Nanobody variants against a PilZ domain-containing protein

Target, a PilZ domain-containing protein from Pseudomonadota: MSTPYPNLKPVLVELRLDEVDSRGGAVAEMIASTARPMALSISPELMWYGFVLNDRGITRITPGTRAHCTISFINHDGAKEVFPCGRVAAFGDGSSTKGLIRIIRFD

Starting binder, a 119-residue nanobody: EVQLVESGGGLVQAGGSLRLSCAASGFTDGDEVDGWYRQAPGKQRVVVASIEDEDYTYYPDSVKGRFTISRDNAKNTVYLQMNSLKPEDTAVYYCAKLVIGGDKATEHWGQGTQVTVSS

Predicted starting complex, target first:
Amino acid sequence: MSTPYPNLKPVLVELRLDEVDSRGGAVAEMIASTARPMALSISPELMWYGFVLNDRGITRITPGTRAHCTISFINHDGAKEVFPCGRVAAFGDGSSTKGLIRIIRFD
Amino acid sequence: EVQLVESGGGLVQAGGSLRLSCAASGFTDGDEVDGWYRQAPGKQRVVVASIEDEDYTYYPDSVKGRFTISRDNAKNTVYLQMNSLKPEDTAVYYCAKLVIGGDKATEHWGQGTQVTVSS
């Protein structure tokens, strides 16, 4: 027992959570039970892909830090088509960006 | 309007070195992540290096220790130093810049430069 969302497929990522978002506001701590971040795909078209923290050991991420952790996309197959491994994308809340996400491995 | 122009590609013998340059023109406002990608014939385009703020870098294992990305912010130019080149490094190399500002993120790509490594 295990991850917060055991029915969702795991994705290993590196997250950089910034202290200040793209609009100049303070970034809140990401907490697995409440955070609903979205990764931004720019190509083939501009679209946000929702994800959750889904890690056995990491249930929160502090602003100004990096974490290697497991997440899950709500639309796993869609995200796998647009976020290639190793590539950085922005993530945020759909109205501002709060950091960077790098996909290490889809599982 | 941002434009990226790669240069420095060419034909080189295995074991040799090349330095690629990516000159950016135009104005950017926001955080930038720069990267180098390559695409061999019949294969997908893959990352070979990226650099973030404070010179935080990433390299896949296939090139780690041989390739080095760097920036010269005064010249608005990003470099890829490629050492100990192998025939499998033969590809078209592209630079890309991710710009994050306001409520947007945008990507900018160069047109690519050919690198051919002969045995």

The site combined a hydrophobic patch (target Val88, Ala90 and Leu100) with many arginines: Arg16, Arg66 and Arg102 on strands, and Arg23 and Arg87 in loops. The binder's CDR2 faced the strand arginines, its CDR1 and CDR3 covered the patch, and its framework lay against target Gly86 and Arg87. Numbering is sequential along each chain and follows no antibody scheme.

Nothing was measured in a lab; every structure and effect was computed. Each variant was made from, and compared with, the best design so far, called the reference.

1. Leu98Val with Thr106Ser, both in CDR3, produced much weaker predicted binding. In the reference, Leu98 rested on target Val88, while Thr106 only grazed target Ile42. The variant had no reliable pose. A shorter side chain may have covered the hydrophobic patch less well, but the two mutations could not be separated.

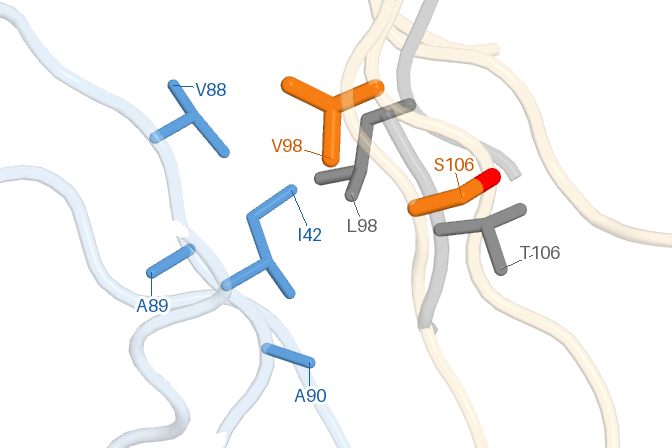
Leu98Val and Thr106Ser, with old side chains in gray, new ones in orange, and target Ile42, Val88, Ala89 and Ala90 in blue. Dashes in these pictures mark polar contacts in a single prediction; the text goes by what most predictions agree on, which may be fewer bonds.

2. With Gly101Tyr and Thr106Leu in CDR3, predicted binding went down. Both original residues were peripheral, Gly101 brushing target Ser22 and Thr106 brushing target Ile42. These light contacts did not explain the loss, and the variant could not be placed with confidence.

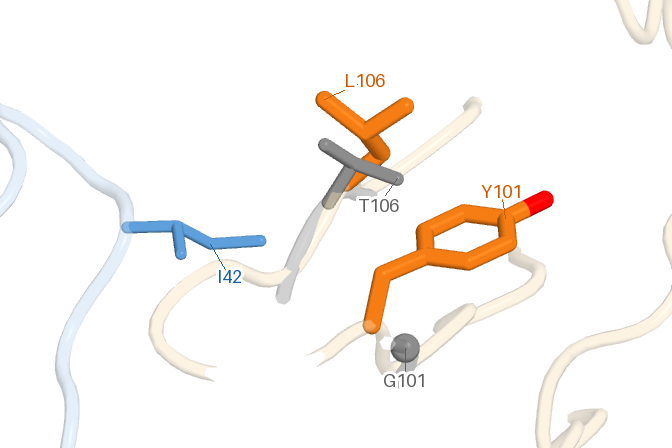
Gly101Tyr and Thr106Leu, shown with target Ile42.

3. When Val33Leu and Leu98Tyr were applied, the modelled interaction weakened greatly. Val33 in CDR1 had sat against target Val88 and Leu100, and binder Leu98 had shared the Val88 contact. Enlarging both may have crowded the patch, though no dependable pose emerged to show it.

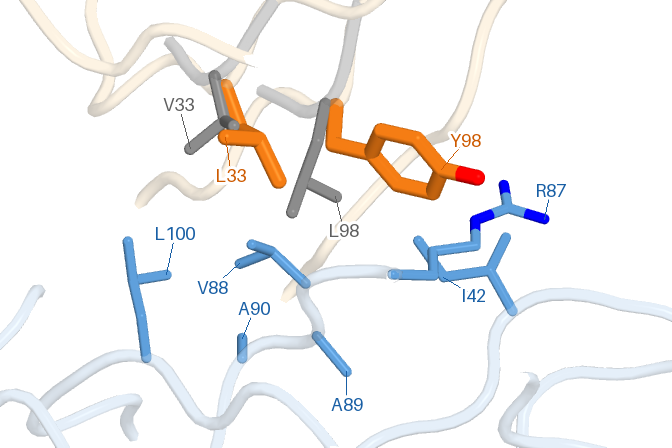
Val33Leu and Leu98Tyr laid onto the reference pose, with target Ile42, Val88, Ala90 and Leu100.

4. With Gly102Pro in CDR3, binding was expected to increase relative to the reference. The glycine backbone had hydrogen-bonded to target Ser22. Proline only skimmed target Ser22 and Arg23, and binder Asp103 stopped packing against that arginine, so the contacts did not account for the gain. Proline restricts the backbone and may have steadied a useful loop shape. This variant replaced the starting design as the reference.

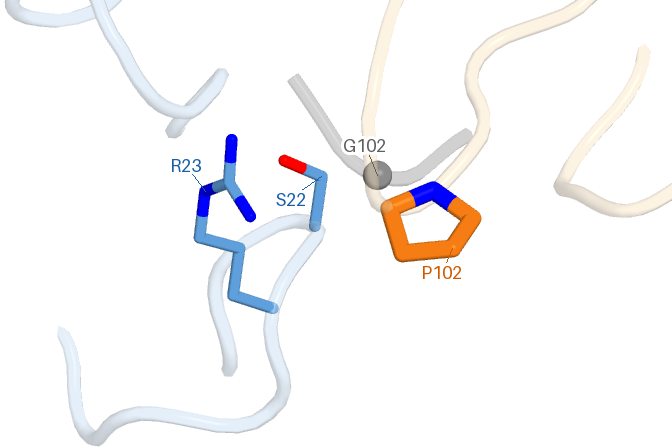
Gly102Pro, shown with target Ser22 and Arg23.

5. Tyr58Ala in CDR2 produced far weaker predicted binding. The tyrosine had lain against target Gly86 and Arg102, and without it the binder found no convincing pose. This lone mutation tied the loss to one side chain. A flat ring suits both the exposed backbone of a glycine and the face of an arginine, and alanine probably could not span them.

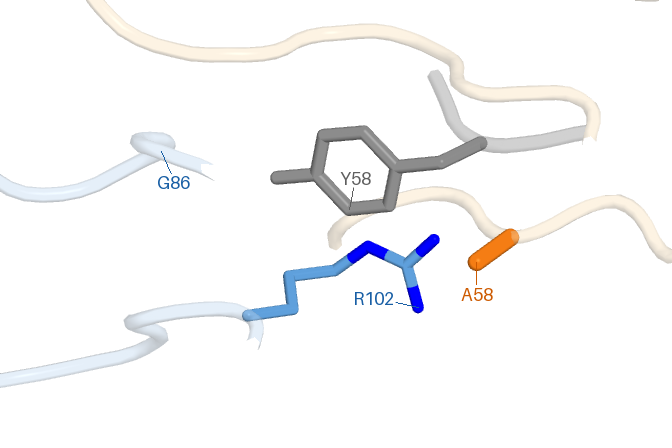
Tyr58Ala, shown with target Gly86 and Arg102.

6. With Pro102Trp and Thr106Val, computed binding went down sharply. Pro102 had lightly touched target Ser22 and Arg23, as Thr106 had target Ile42, and the variant's placement was uncertain. Trading proline's constraint for a bulky ring could have disturbed CDR3, as could losing the threonine hydroxyl.

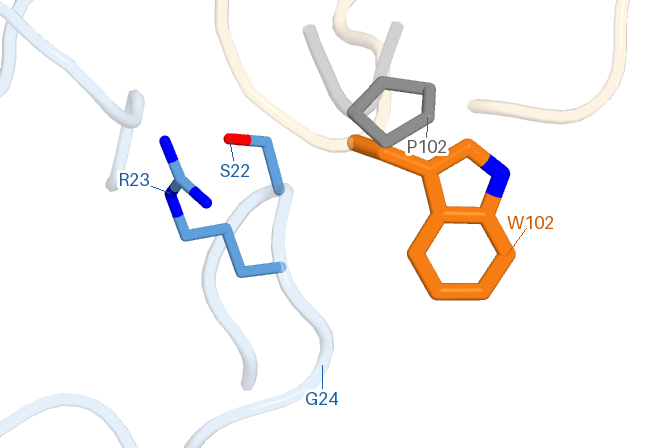
Pro102Trp, shown with target Ser22, Arg23 and Gly24.

7. When Val33Ile and Tyr56Glu were applied, the hold on the target was predicted to weaken greatly. Tyr56 in CDR2 had hydrogen-bonded to target Glu14 and packed against Glu14 and Arg66, while binder Val33 had met the hydrophobic patch. No reliable pose remained. Glutamate removed the ring and may have been repelled by target Glu14, but the larger isoleucine could also have contributed.

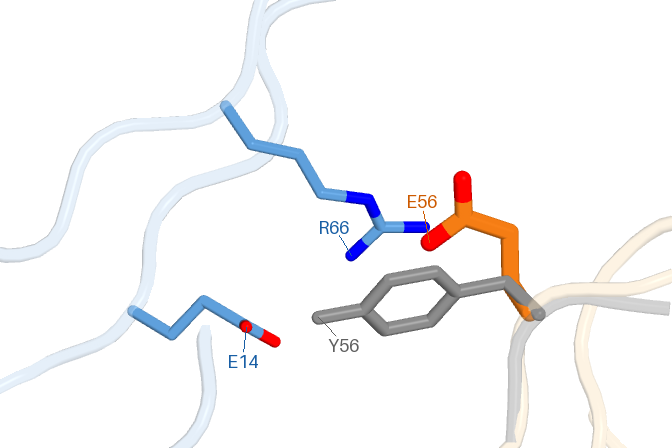
Tyr56Glu laid onto the reference pose, with target Glu14 and Arg66.

8. For Glu52Trp with Glu107Asp, binding was expected to fall far below that of the reference. Glu52 in CDR2, although close to the like-charged target Glu14, had formed salt bridges with target Arg16, Arg66 and Arg102 and touched Leu100. Glu107 in CDR3 had paired with target Arg87 and leaned on Ile42. Tryptophan cannot form salt bridges and aspartate has less reach, so either might have been responsible; the new pose was too uncertain to tell.

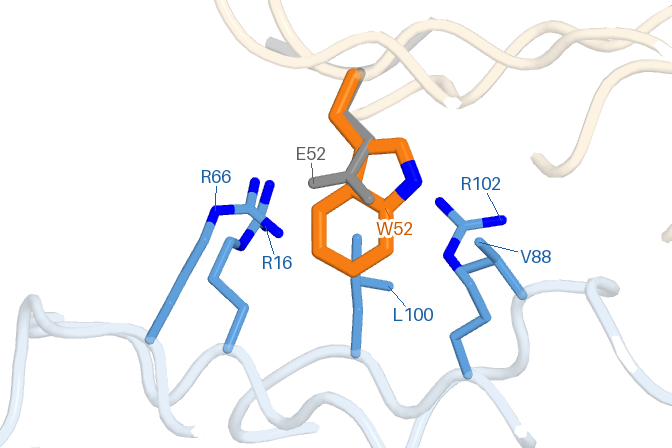
Glu52Trp laid onto the reference pose, with target Arg16, Arg66, Leu100 and Arg102.

9. Asp103Tyr with Lys104Leu, both in CDR3, produced tighter predicted binding. Tyr103 packed against target Arg23 in place of the aspartate's salt bridge. Lys104 had made no steady contact, whereas Leu104 reached target Leu40 and Leu46. Binder Leu98 also settled against target Val88, and the Pro102 backbone gained a hydrogen bond to target Ser22. The added packing plausibly outweighed the lost charge pair, though neither mutation was tested alone. Both were carried forward in the new reference.

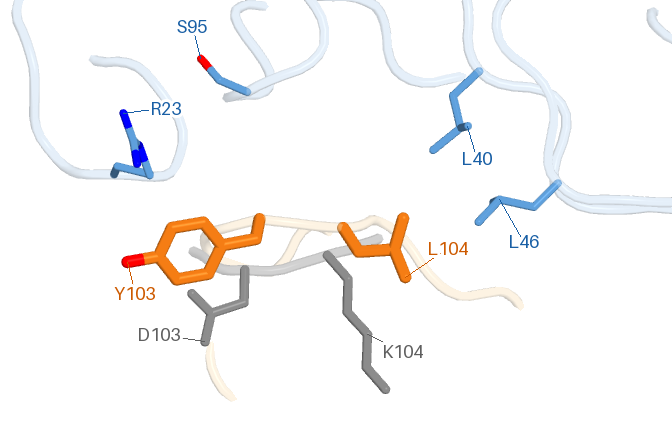
Asp103Tyr and Lys104Leu, shown with target Arg23, Leu40, Leu46 and Ser95.

10. With Val33Ile and Glu107Leu, predicted binding dropped steeply. Val33 had contacted target Val88, and Glu107 had contacted target Ile42 and bridged to Arg87. The variant gave no trustworthy pose. Leucine could not preserve that salt bridge, a likely cost, but Val33Ile had also been part of the large loss in variant 7.

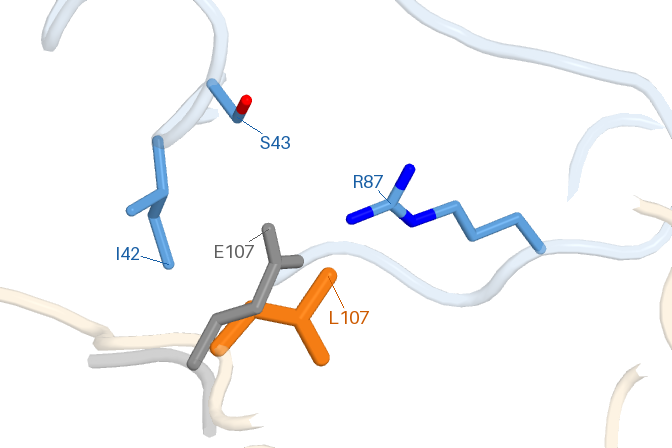
Glu107Leu laid onto the reference pose, with target Ile42, Ser43 and Arg87.

11. When Tyr56Arg was applied, modelled binding weakened greatly. Arginine replaced the tyrosine's hydrogen bond and packing at target Glu14 with a salt bridge, but lay against the like-charged target Arg66. Binder Glu52 lost its bridge to target Arg16, and Leu104 left target Leu46. Binder Asp31, Asp53 and Ile100 gained contacts with target Arg16, Arg66 and Leu100, respectively, without making up the difference. Together with variant 7, this suggested that a neutral aromatic residue suited this spot between opposite charges better than either charge did.

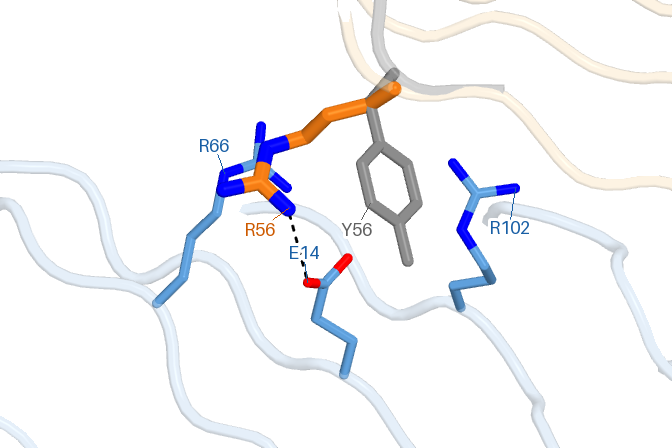
Tyr56Arg, with the old binder laid onto the new pose, beside target Glu14, Arg66 and Arg102.

12. For Gly101Met with Thr106Asn, binding was expected to decrease relative to the reference. Met101 made a backbone hydrogen bond to target Ser22, which glycine had only brushed, and Asn106 grazed target Ile42 as threonine had. Binder Leu104 lost its packing on target Leu46. As in variant 2, these positions may have mattered more for the shape of CDR3 than for direct contact.

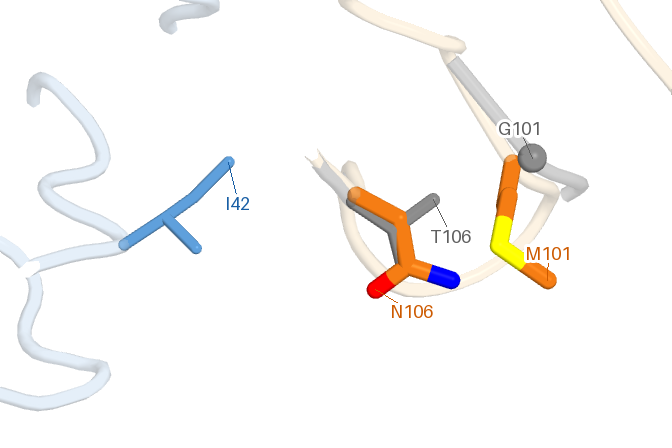
Gly101Met and Thr106Asn, shown with target Ile42.

13. Val33Leu with Leu98Tyr, now applied to the current reference, produced weaker predicted binding. This time the pose was interpretable. Leu33 stayed on target Val88. Tyr98 kept the leucine's contacts with target Val88 and Ala89, added Ile42, Ala90 and Leu100, and hydrogen-bonded to the Ala90 backbone. However, binder Glu52 lost target Leu100 and its salt bridge to Arg102, and binder Ile100 lost target Thr97. The extra bulk seemed to gain local contact at the expense of its neighbors.

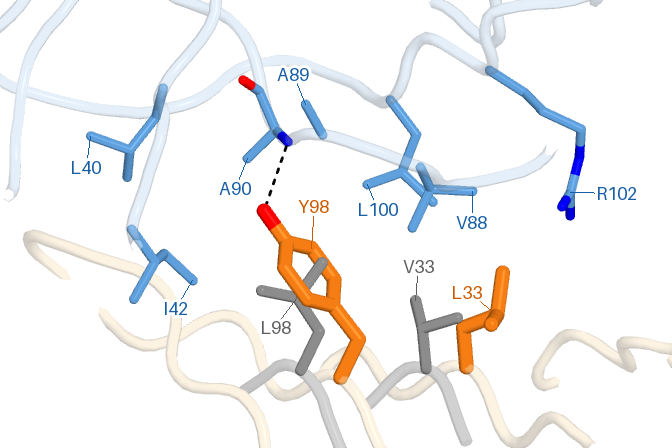
Val33Leu and Leu98Tyr, shown with target Ile42, Val88, Ala89, Ala90, Leu100 and Arg102.

14. With Asp31Glu in CDR1 and Glu54Asp in CDR2, predicted binding went up. The longer Glu31 formed a salt bridge with target Arg16, while remaining near the like-charged Asp18. Glu54 had lacked a steady contact, but Asp54 bridged to target Arg16 and Arg66. Binder Ile100 gained packing on target Ala90 and Pro102 a backbone hydrogen bond to target Arg23, while Leu104 lost target Leu46. Net charge was unchanged, so better placement of the acids was the likely benefit. The pair was kept in the new reference.

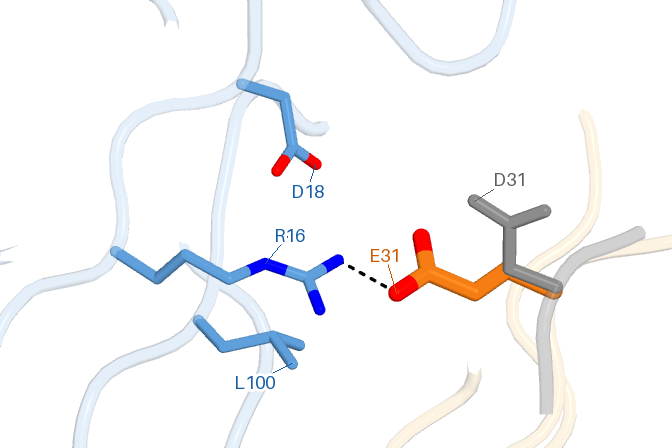
Asp31Glu, shown with target Arg16, Asp18 and Leu100.

15. When Asp53Ser was applied in CDR2, binding was predicted to persist about unchanged. The aspartate's salt bridge to target Arg16 gave way to a faint contact. Binder Asp54 also lost its bridge to that arginine, and Val33 its packing on target Val88. Binder Glu31 and Glu52 still paired with target Arg16, which may have made Asp53 dispensable. The reference was retained.

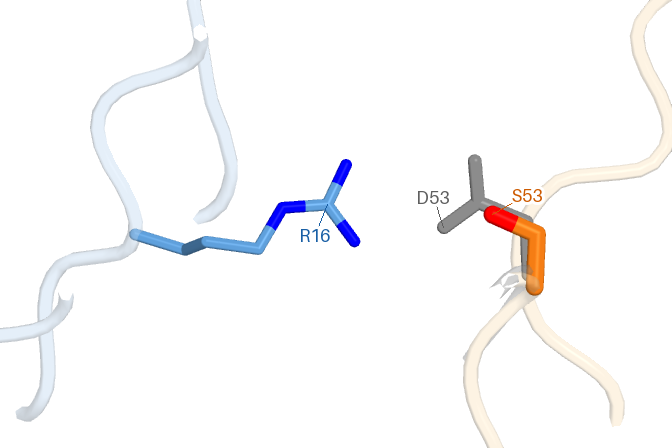
Asp53Ser, shown with target Arg16.

16. For Val33Phe with Ile100Met, binding was expected to fall far below that of the reference. Phe33 kept the valine's contact with target Val88 but not with target Leu100. In CDR3, binder Met100 stayed on target Thr97 and exchanged target Ala90 for Leu100. Binder Leu98 gained target Ala89, while Pro102 lost its hydrogen bond to target Arg23. Replacing both branched side chains may have spoiled the fit over the patch.

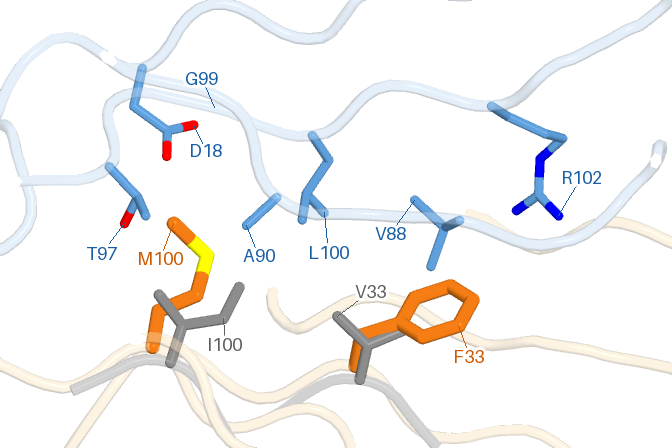
Val33Phe and Ile100Met, shown with target Val88, Ala90, Thr97 and Leu100.

The best design overall was variant 14, which carried Asp31Glu, Glu54Asp, Gly102Pro, Asp103Tyr and Lys104Leu. It was predicted to bind far better than the start, with a confidently modelled interface.

Final sequence: EVQLVESGGGLVQAGGSLRLSCAASGFTDGEEVDGWYRQAPGKQRVVVASIEDDDYTYYPDSVKGRFTISRDNAKNTVYLQMNSLKPEDTAVYYCAKLVIGPYLATEHWGQGTQVTVSS

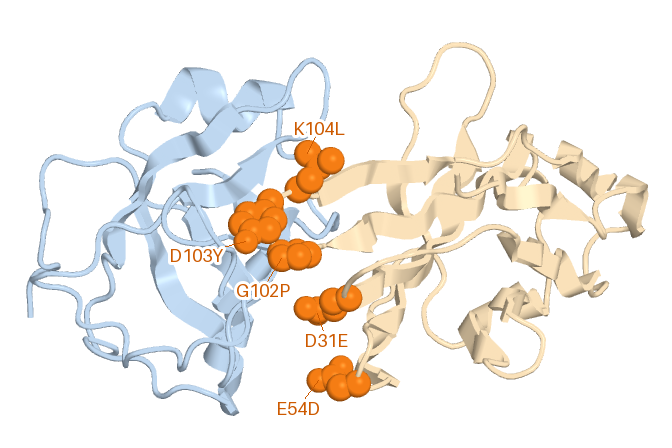
The whole final complex, with the target in pale blue, the binder in pale orange and the side chains that differ from the start as orange spheres.

Against this target, the predictions favored acids placed to reach its arginines: binder Glu31, Glu52 and Asp54 at the cluster of target Arg16, Arg66 and Arg102, and binder Glu107 at target Arg87. A further acid at position 53 added little. The clearest single-residue requirements were binder Tyr56, between target Glu14 and Arg66, and binder Tyr58, over target Gly86 and Arg102. Framework Tyr37, Val47 and Trp109 packed around target Gly86 and Arg87 but were never varied.

Over the hydrophobic patch, the predictions favored the branched aliphatic side chains of binder Val33, Leu98 and Ile100. Further along CDR3 they favored proline at 102 and the Tyr103 and Leu104 pair, although the leucine's contacts did not persist in the final model. They argued against a charge at 56 or a truncated ring at 58. On the evidence of paired mutations only, they also argued against resizing the residues on the patch or replacing binder Glu52, Gly101, Thr106 or Glu107.